The target is a plasmid stabilization system protein from a termite gut metagenome.

Target sequence: MVVEWSDVAKDDLKQITRYLENNWSAKVVNKFARNMDKEVDRITLFPCAFPVVHRKKDVRSCDVRRCVVSKINSIYYSVKENTILILAIIDNRQSSSPYT

Starting binder: MEEKEPTEEEAKEYAKEAEEFRKALEELKGKVSEKDLEELEELLELAPRIIKKGKSSAVFYLWMMRVIRREIERLKREAAKNQ

Modelled complex:
Amino acid sequence: MVVEWSDVAKDDLKQITRYLENNWSAKVVNKFARNMDKEVDRITLFPCAFPVVHRKKDVRSCDVRRCVVSKINSIYYSVKENTILILAIIDNRQSSSPYT
Amino acid sequence: MEEKEPTEEEAKEYAKEAEEFRKALEELKGKVSEKDLEELEELLELAPRIIKKGKSSAVFYLWMMRVIRREIERLKREAAKNQ
């Protein structure tokens, strides 16, 4: 499986990096990175293991799945053919995602 | 568990990899969208700031570099299709 990152997911990653840079200990930052790396690997190995949270509407769209990484963040992604598209990395405490 | 700071050798390897990525992005100019290049250039500039500020997060840096590498490989495939 090939992993790609959407523009939205890259923006989320930039915001998270700036937040971690300014506010968190190395231990917290490393835990976040290990958790993210681990769960992206799990998505790659088991693309359909995580629940669908938004059903596709037509042939051009794909089901959106949610992988809960920690108490704080979830990875939203879709699967099409041999590609996993990371759609967003969203704070679990905020319900305002583009896929709700 | 104690956070491992990068050695001088590791820091040299990190700088070398970052320069290789910058060269790859430069070679992609005009072959893919400027927006895609600008996004990756921003990530590449942002990633080492965690280490520089003594946050000592080589794990986060290496994860970020893995993300950037995958996106560069995607852009290279996209550029090859546009020829």

All structures here are predicted, and every verdict on binding is computed from them rather than measured.

## Trial 1: E39D

E39D, in helix 2 of the starting binder, has a strongly positive predicted effect. With glutamate here, the binder could not be placed reliably on the target. D39 lies against target K10 and K14 and forms salt bridges with both, although target D7 and D11 are close by. The shorter acid may fit this mixed-charge patch better, but there are no earlier contacts to compare. The variant becomes the baseline, the best design so far and the one on which further mutations are made.

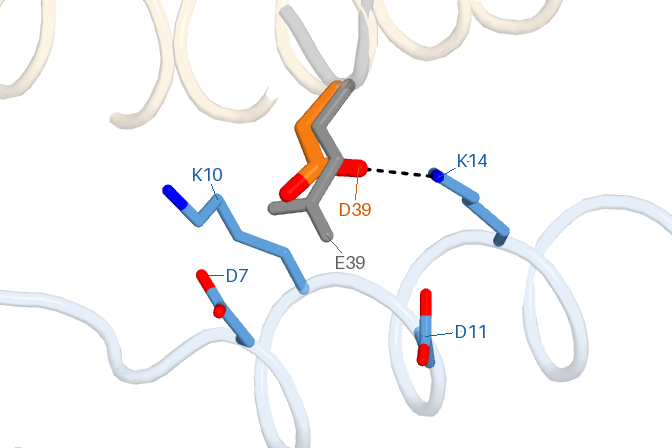
E39D beside target D7, K10, D11 and K14, with the old side chain gray, the new one orange and target residues blue. These views use one predicted model apiece and draw its polar contacts as dashes; some don't hold up in repeat predictions, and the text doesn't count them.

## Trial 2: W63I

With W63I in helix 3, the modelled interface deteriorates sharply. Binder W63 rests against target L13, F32, M36 and D37, a largely hydrophobic surface, whereas the isoleucine variant has no dependable placement. Isoleucine is also hydrophobic, but is probably too small to cover what the broad ring covers. W63 stays.

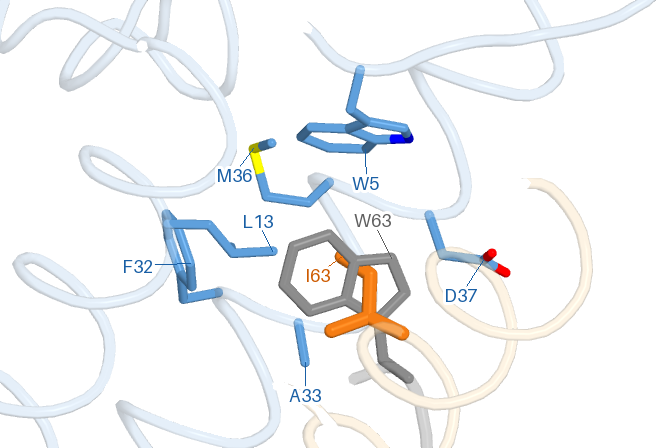
W63I with target W5, L13, F32, A33, M36 and D37.

## Trial 3: K4E/S57A

The loop mutations K4E/S57A come out ahead in the prediction. Binder position 4 makes no lasting target contact in either form. At position 57, serine touches target V29 and hydrogen-bonds to N30; alanine gives up that bond and sits against A26 and V29, nonpolar partners suited to its methyl group. Elsewhere, binder K35 gains a salt bridge to target D11, while binder D39 loses its bridge to K10. The contacts point toward S57A, but neither mutation is tested alone. Both join the baseline.

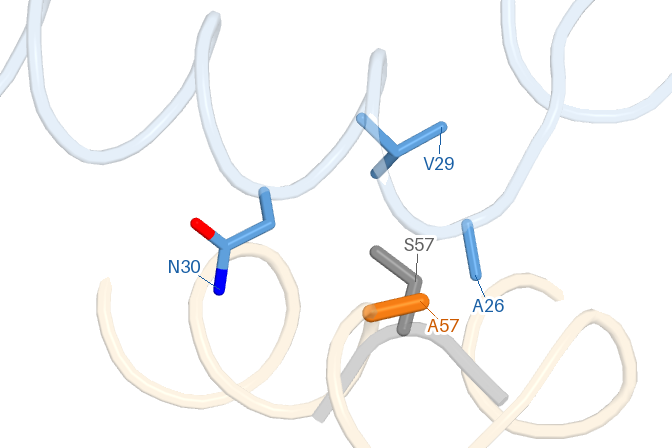
S57A with target A26, V29 and N30.

## Trial 4: L40Q/V67M

The predicted effect of L40Q/V67M is strongly negative. In the baseline, L40 in helix 2 only grazes target K10, and V67 in helix 3 leans on target W5. The variant cannot be docked with confidence. A polar glutamine might disturb the binder's own packing, or the longer methionine might crowd W5. Neither is kept.

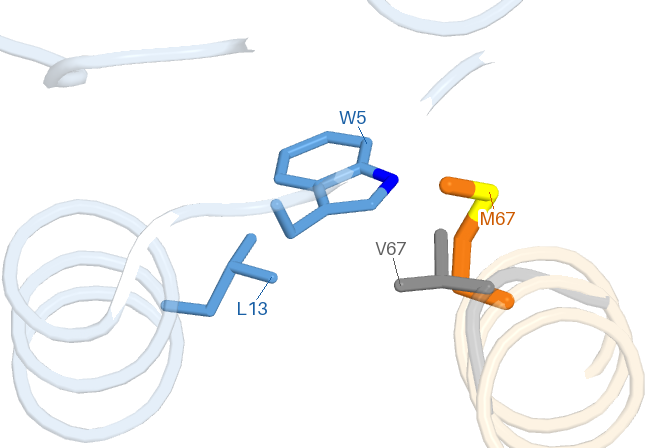
V67M, with the variant overlaid on the earlier design's pose, near target W5 and L13.

## Trial 5: D39K/R74N

D39K/R74N falls far behind in the prediction. Binder D39 had bridged to target K14, and R74 in helix 3 had touched target E4; now no reliable complex emerges. Lysine at 39 could be repelled by target K10 and K14, though losing the arginine may also matter. The baseline stands.

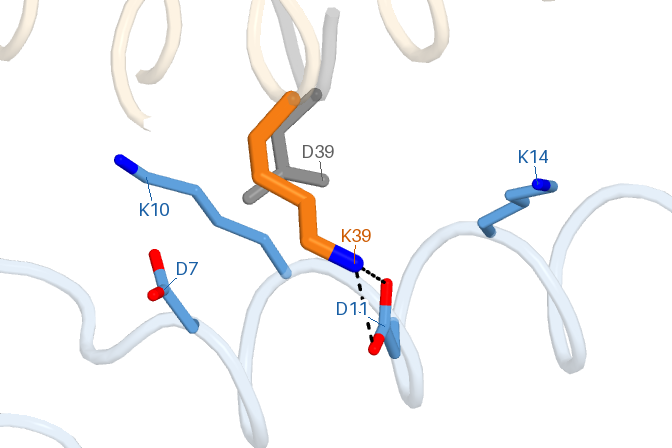
D39K among target D7, K10, D11 and K14.

## Trial 6: R66K/V67L

R66K/V67L, both in helix 3, makes the modelled interface much worse. The baseline has a salt bridge from R66 to target D37 and a contact from V67 to target W5, while the variant's position is uncertain. Charge and hydrophobicity are preserved, so shape may be the issue: lysine lacks arginine's forked tip, and leucine reaches farther than valine. Both mutations are dropped.

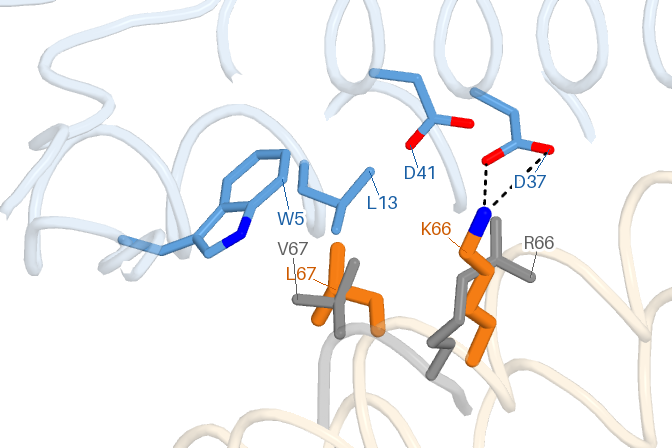
R66K and V67L with target W5, L13, D37 and D41.

## Trial 7: S56D/W63F

S56D/W63F leaves the prediction essentially unchanged. In the binder's loop, D56 keeps serine's backbone hydrogen bond to target N30 and adds a salt bridge to target K27. Binder F63 retains the tryptophan's contacts with target W5, M36 and D37 but loses L13, which binder V67 now touches. A smaller aromatic ring seems tolerable, although the new bridge could be masking a cost. The baseline is retained.

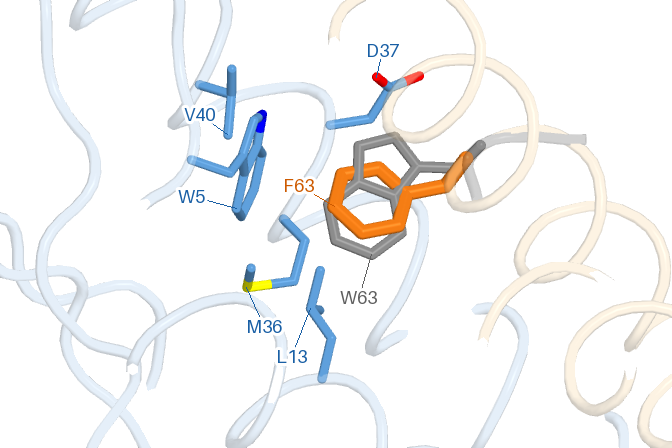
W63F with target W5, L13, M36, D37 and V40.

## Trial 8: S56N/W63F

S56N/W63F comes out behind the baseline in the prediction. Binder N56 touches target A26 but loses the backbone hydrogen bond to N30, and binder F63 keeps target L13, M36 and D37 but loses W5. Only position 56 differs from the previous trial, so alongside F63, aspartate is preferred to asparagine, plausibly for its links to target K27 and N30. The pair is set aside.

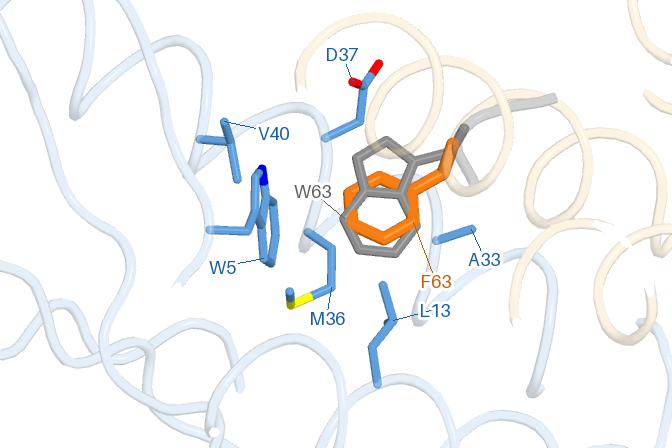
W63F with target W5, L13, A33, M36, D37 and V40.

## Trial 9: D36L

D36L, in helix 2, has a large negative predicted effect. Binder D36 sits near target D7, so removing its charge might be expected to relieve repulsion, yet the variant finds no convincing placement. The contacts do not explain this result. D36 remains.

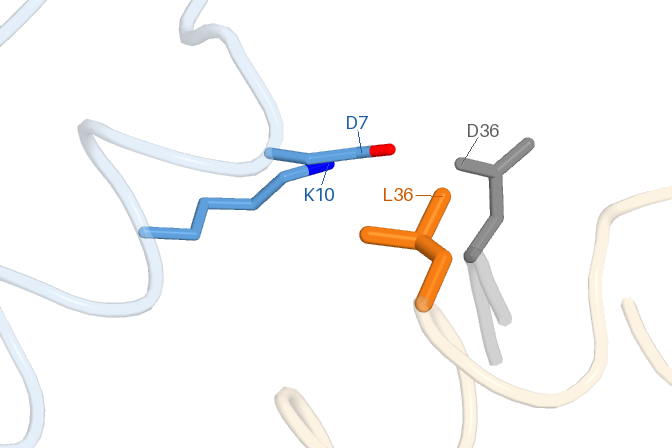
D36L, with the variant overlaid on the earlier design's pose, near target D7 and K10.

## Trial 10: K53Q/W63R

Under K53Q/W63R, the modelled interface deteriorates severely. K53 in helix 2 had stretched along target L20, E21, S25, A26 and V29, hydrogen-bonding to the backbone of E21 and W24. The variant yields no trustworthy complex. Glutamine may not reproduce those bonds, and arginine at 63 would bring charge to a mostly nonpolar patch. Either could be responsible, and neither is adopted.

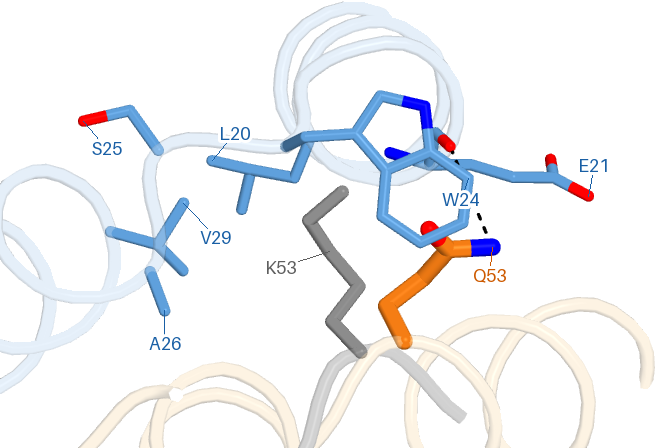
K53Q with target L20, E21, W24, S25, A26 and V29.

## Trial 11: W63F/R74K

W63F/R74K finishes about level with the baseline in the prediction. Binder F63 again covers target W5, M36 and D37, and K74 touches target E4 as the arginine did. Binder K35 loses its bridge to target D11, while binder V59 gains contact with A33. Keeping a ring and a long basic side chain appears adequate, but brings no gain, so the baseline holds.

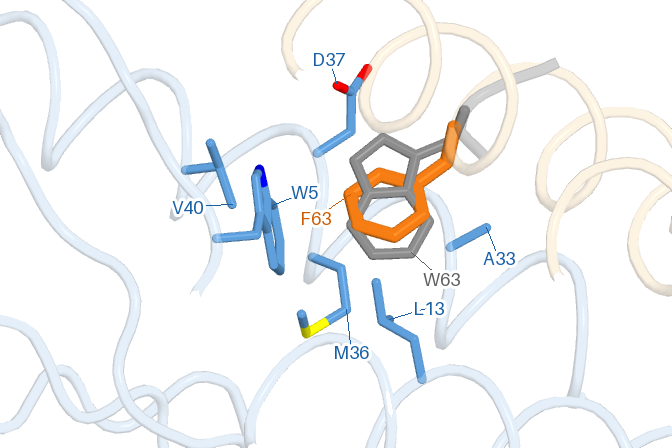
W63F beside target W5, L13, A33, M36, D37 and V40.

## Trial 12: D39W

For D39W, the predicted effect is strongly negative. Binder W39 touches target W5, K10 and K14 and hydrogen-bonds to the K10 backbone, but cannot form aspartate's bridge to K14. Binder L43 loses contact with target K10, and binder K35 switches its bridge from target D11 to D7. The bulky ring probably disturbs its neighbors more than its own contacts repay. D39 stays.

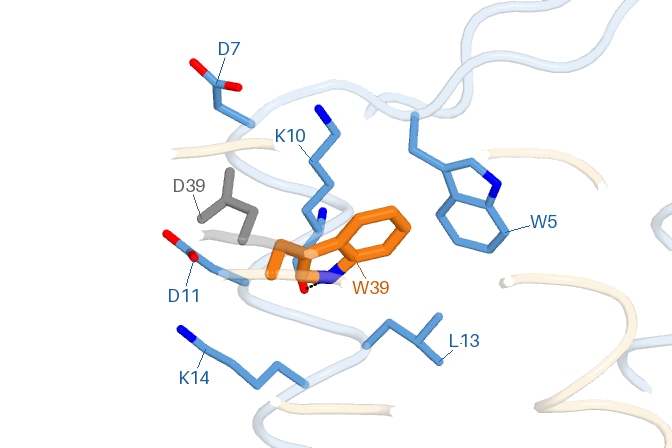
D39W with target W5, D7, K10, D11, L13 and K14.

## Trial 13: E42W/V59R

The prediction puts E42W/V59R far behind. E42 in helix 2 had formed a salt bridge with target K14, and V59 in helix 3 had rested on target N30. The variant has no well-defined binding position. Tryptophan removes a charge pair, while arginine may crowd the site or repel target R34; their effects cannot be separated. Both are discarded.

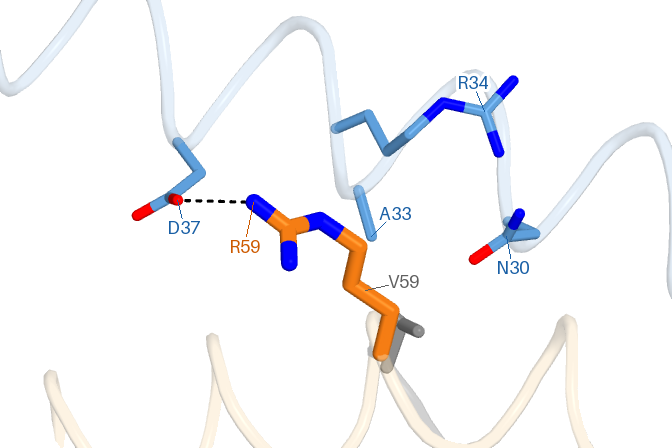
V59R with target N30, A33, R34 and D37.

## Trial 14: G54L/A58K

With G54L/A58K, the modelled interface improves. In the binder's loop, G54 only brushed target A26, whereas L54 skims L20, E21, W24, S25, A26 and V29. In helix 3, K58 just reaches target N30, where alanine had no steady partner. Binder E3 gains contact with target K27 and a hydrogen bond to N30, while binder L46 and I50 lose contact with target T17. The new side chains touch so lightly that the benefit may be indirect, and neither can be credited alone. Both enter the baseline.

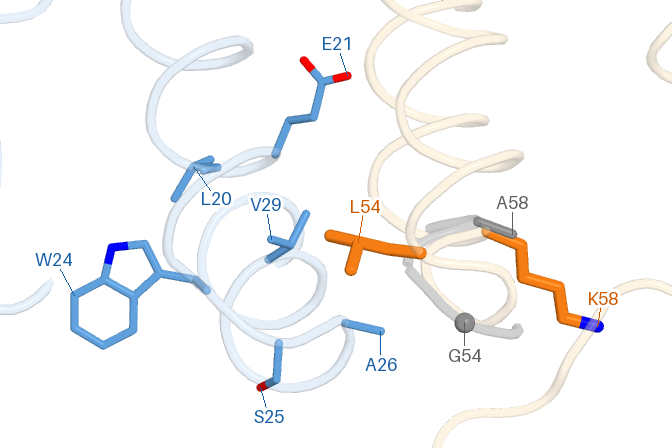
G54L and A58K with target L20, E21, W24, S25, A26 and V29.

## Trial 15: D39Q

The predicted effect of D39Q is neutral. Glutamine gives up the salt bridge to target K14 but hydrogen-bonds to target D11 and the backbone of D7, acids that aspartate would tend to repel. These changes may roughly cancel. A negative charge is therefore dispensable in this background, and since glutamine is as long as glutamate, length alone is unlikely to explain the first trial. The baseline keeps D39.

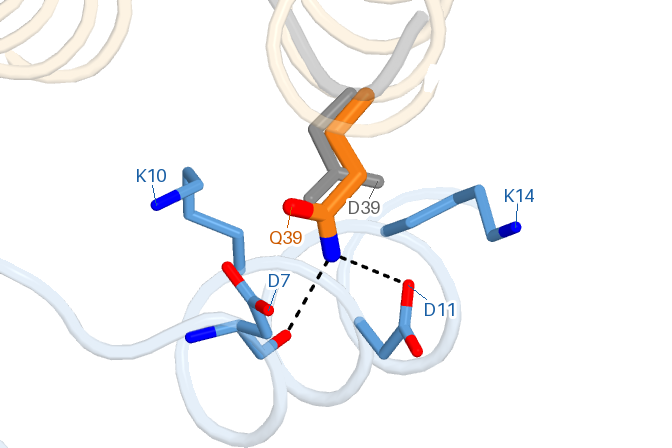
D39Q among target D7, K10, D11 and K14.

## Trial 16: L46M/R49Y

L46M/R49Y, in helix 2, comes out far behind in the prediction. Binder M46 keeps leucine's contacts with target K14 and R18 and adds T17. Binder Y49 still touches target E21 and avoids arginine's like-charge encounter with R18, but loses the salt bridge to E21. That loss is a plausible cause, though methionine may contribute. Neither mutation is carried forward.

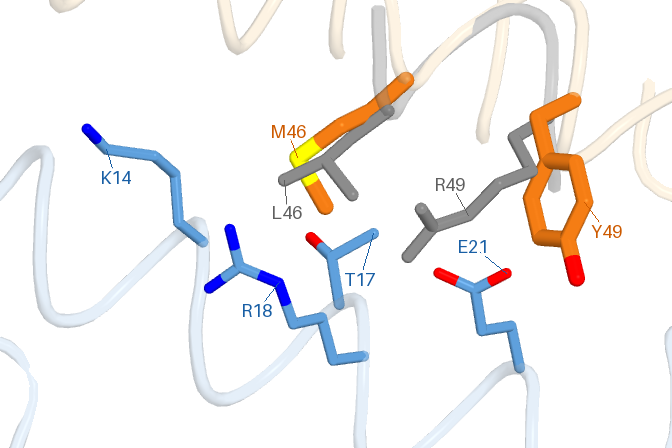
L46M and R49Y with target K14, T17, R18 and E21.

## The resulting design

The best design overall comes from trial 14. It carries K4E/E39D/G54L/S57A/A58K and has a confidently predicted interface that ranks far above the start.

Final binder: MEEEEPTEEEAKEYAKEAEEFRKALEELKGKVSEKDLEDLEELLELAPRIIKKLKSAKVFYLWMMRVIRREIERLKREAAKNQ

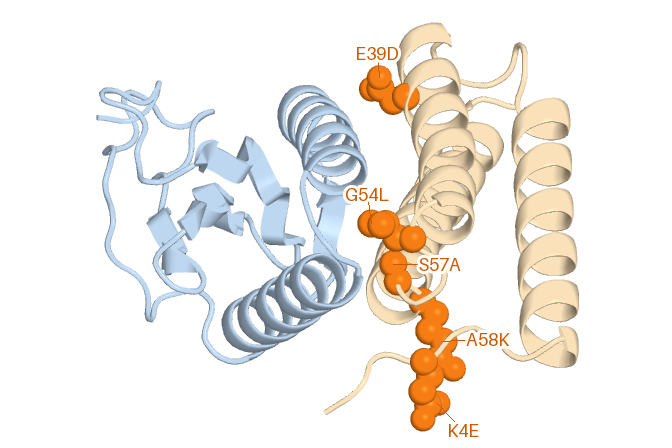
The whole final complex, with the target pale blue, the binder pale orange and side chains that differ from the start as orange spheres.

Along binder helix 2, the predictions favor charges that complement the target: K35 pairs with target D11, D39 with K14, E42 with K14 and R18, and R49 with E21. Binder L43, L46 and I50 supply nonpolar contact between them. Position 39 does best with aspartate or glutamine, and position 36 prefers aspartate to leucine.

Along helix 3, they favor aromatic rings over the target's hydrophobic surface. Binder F60, never varied, covers target T17, L20, V29, F32 and A33, while position 63 takes tryptophan or, in some combinations, phenylalanine. Around these, the best design keeps R66 against target D37, the compact V67 against W5 and E71 against K10. K4E/S57A and G54L/A58K are each favored as a pair.

The predictions argue against isoleucine at binder position 63 and tryptophan at 39. Less certainly, because the mutations came in pairs, they also argue against positive charge at 39, 59 or 63, longer side chains at 67, and giving up the salt bridges at 42 and 49.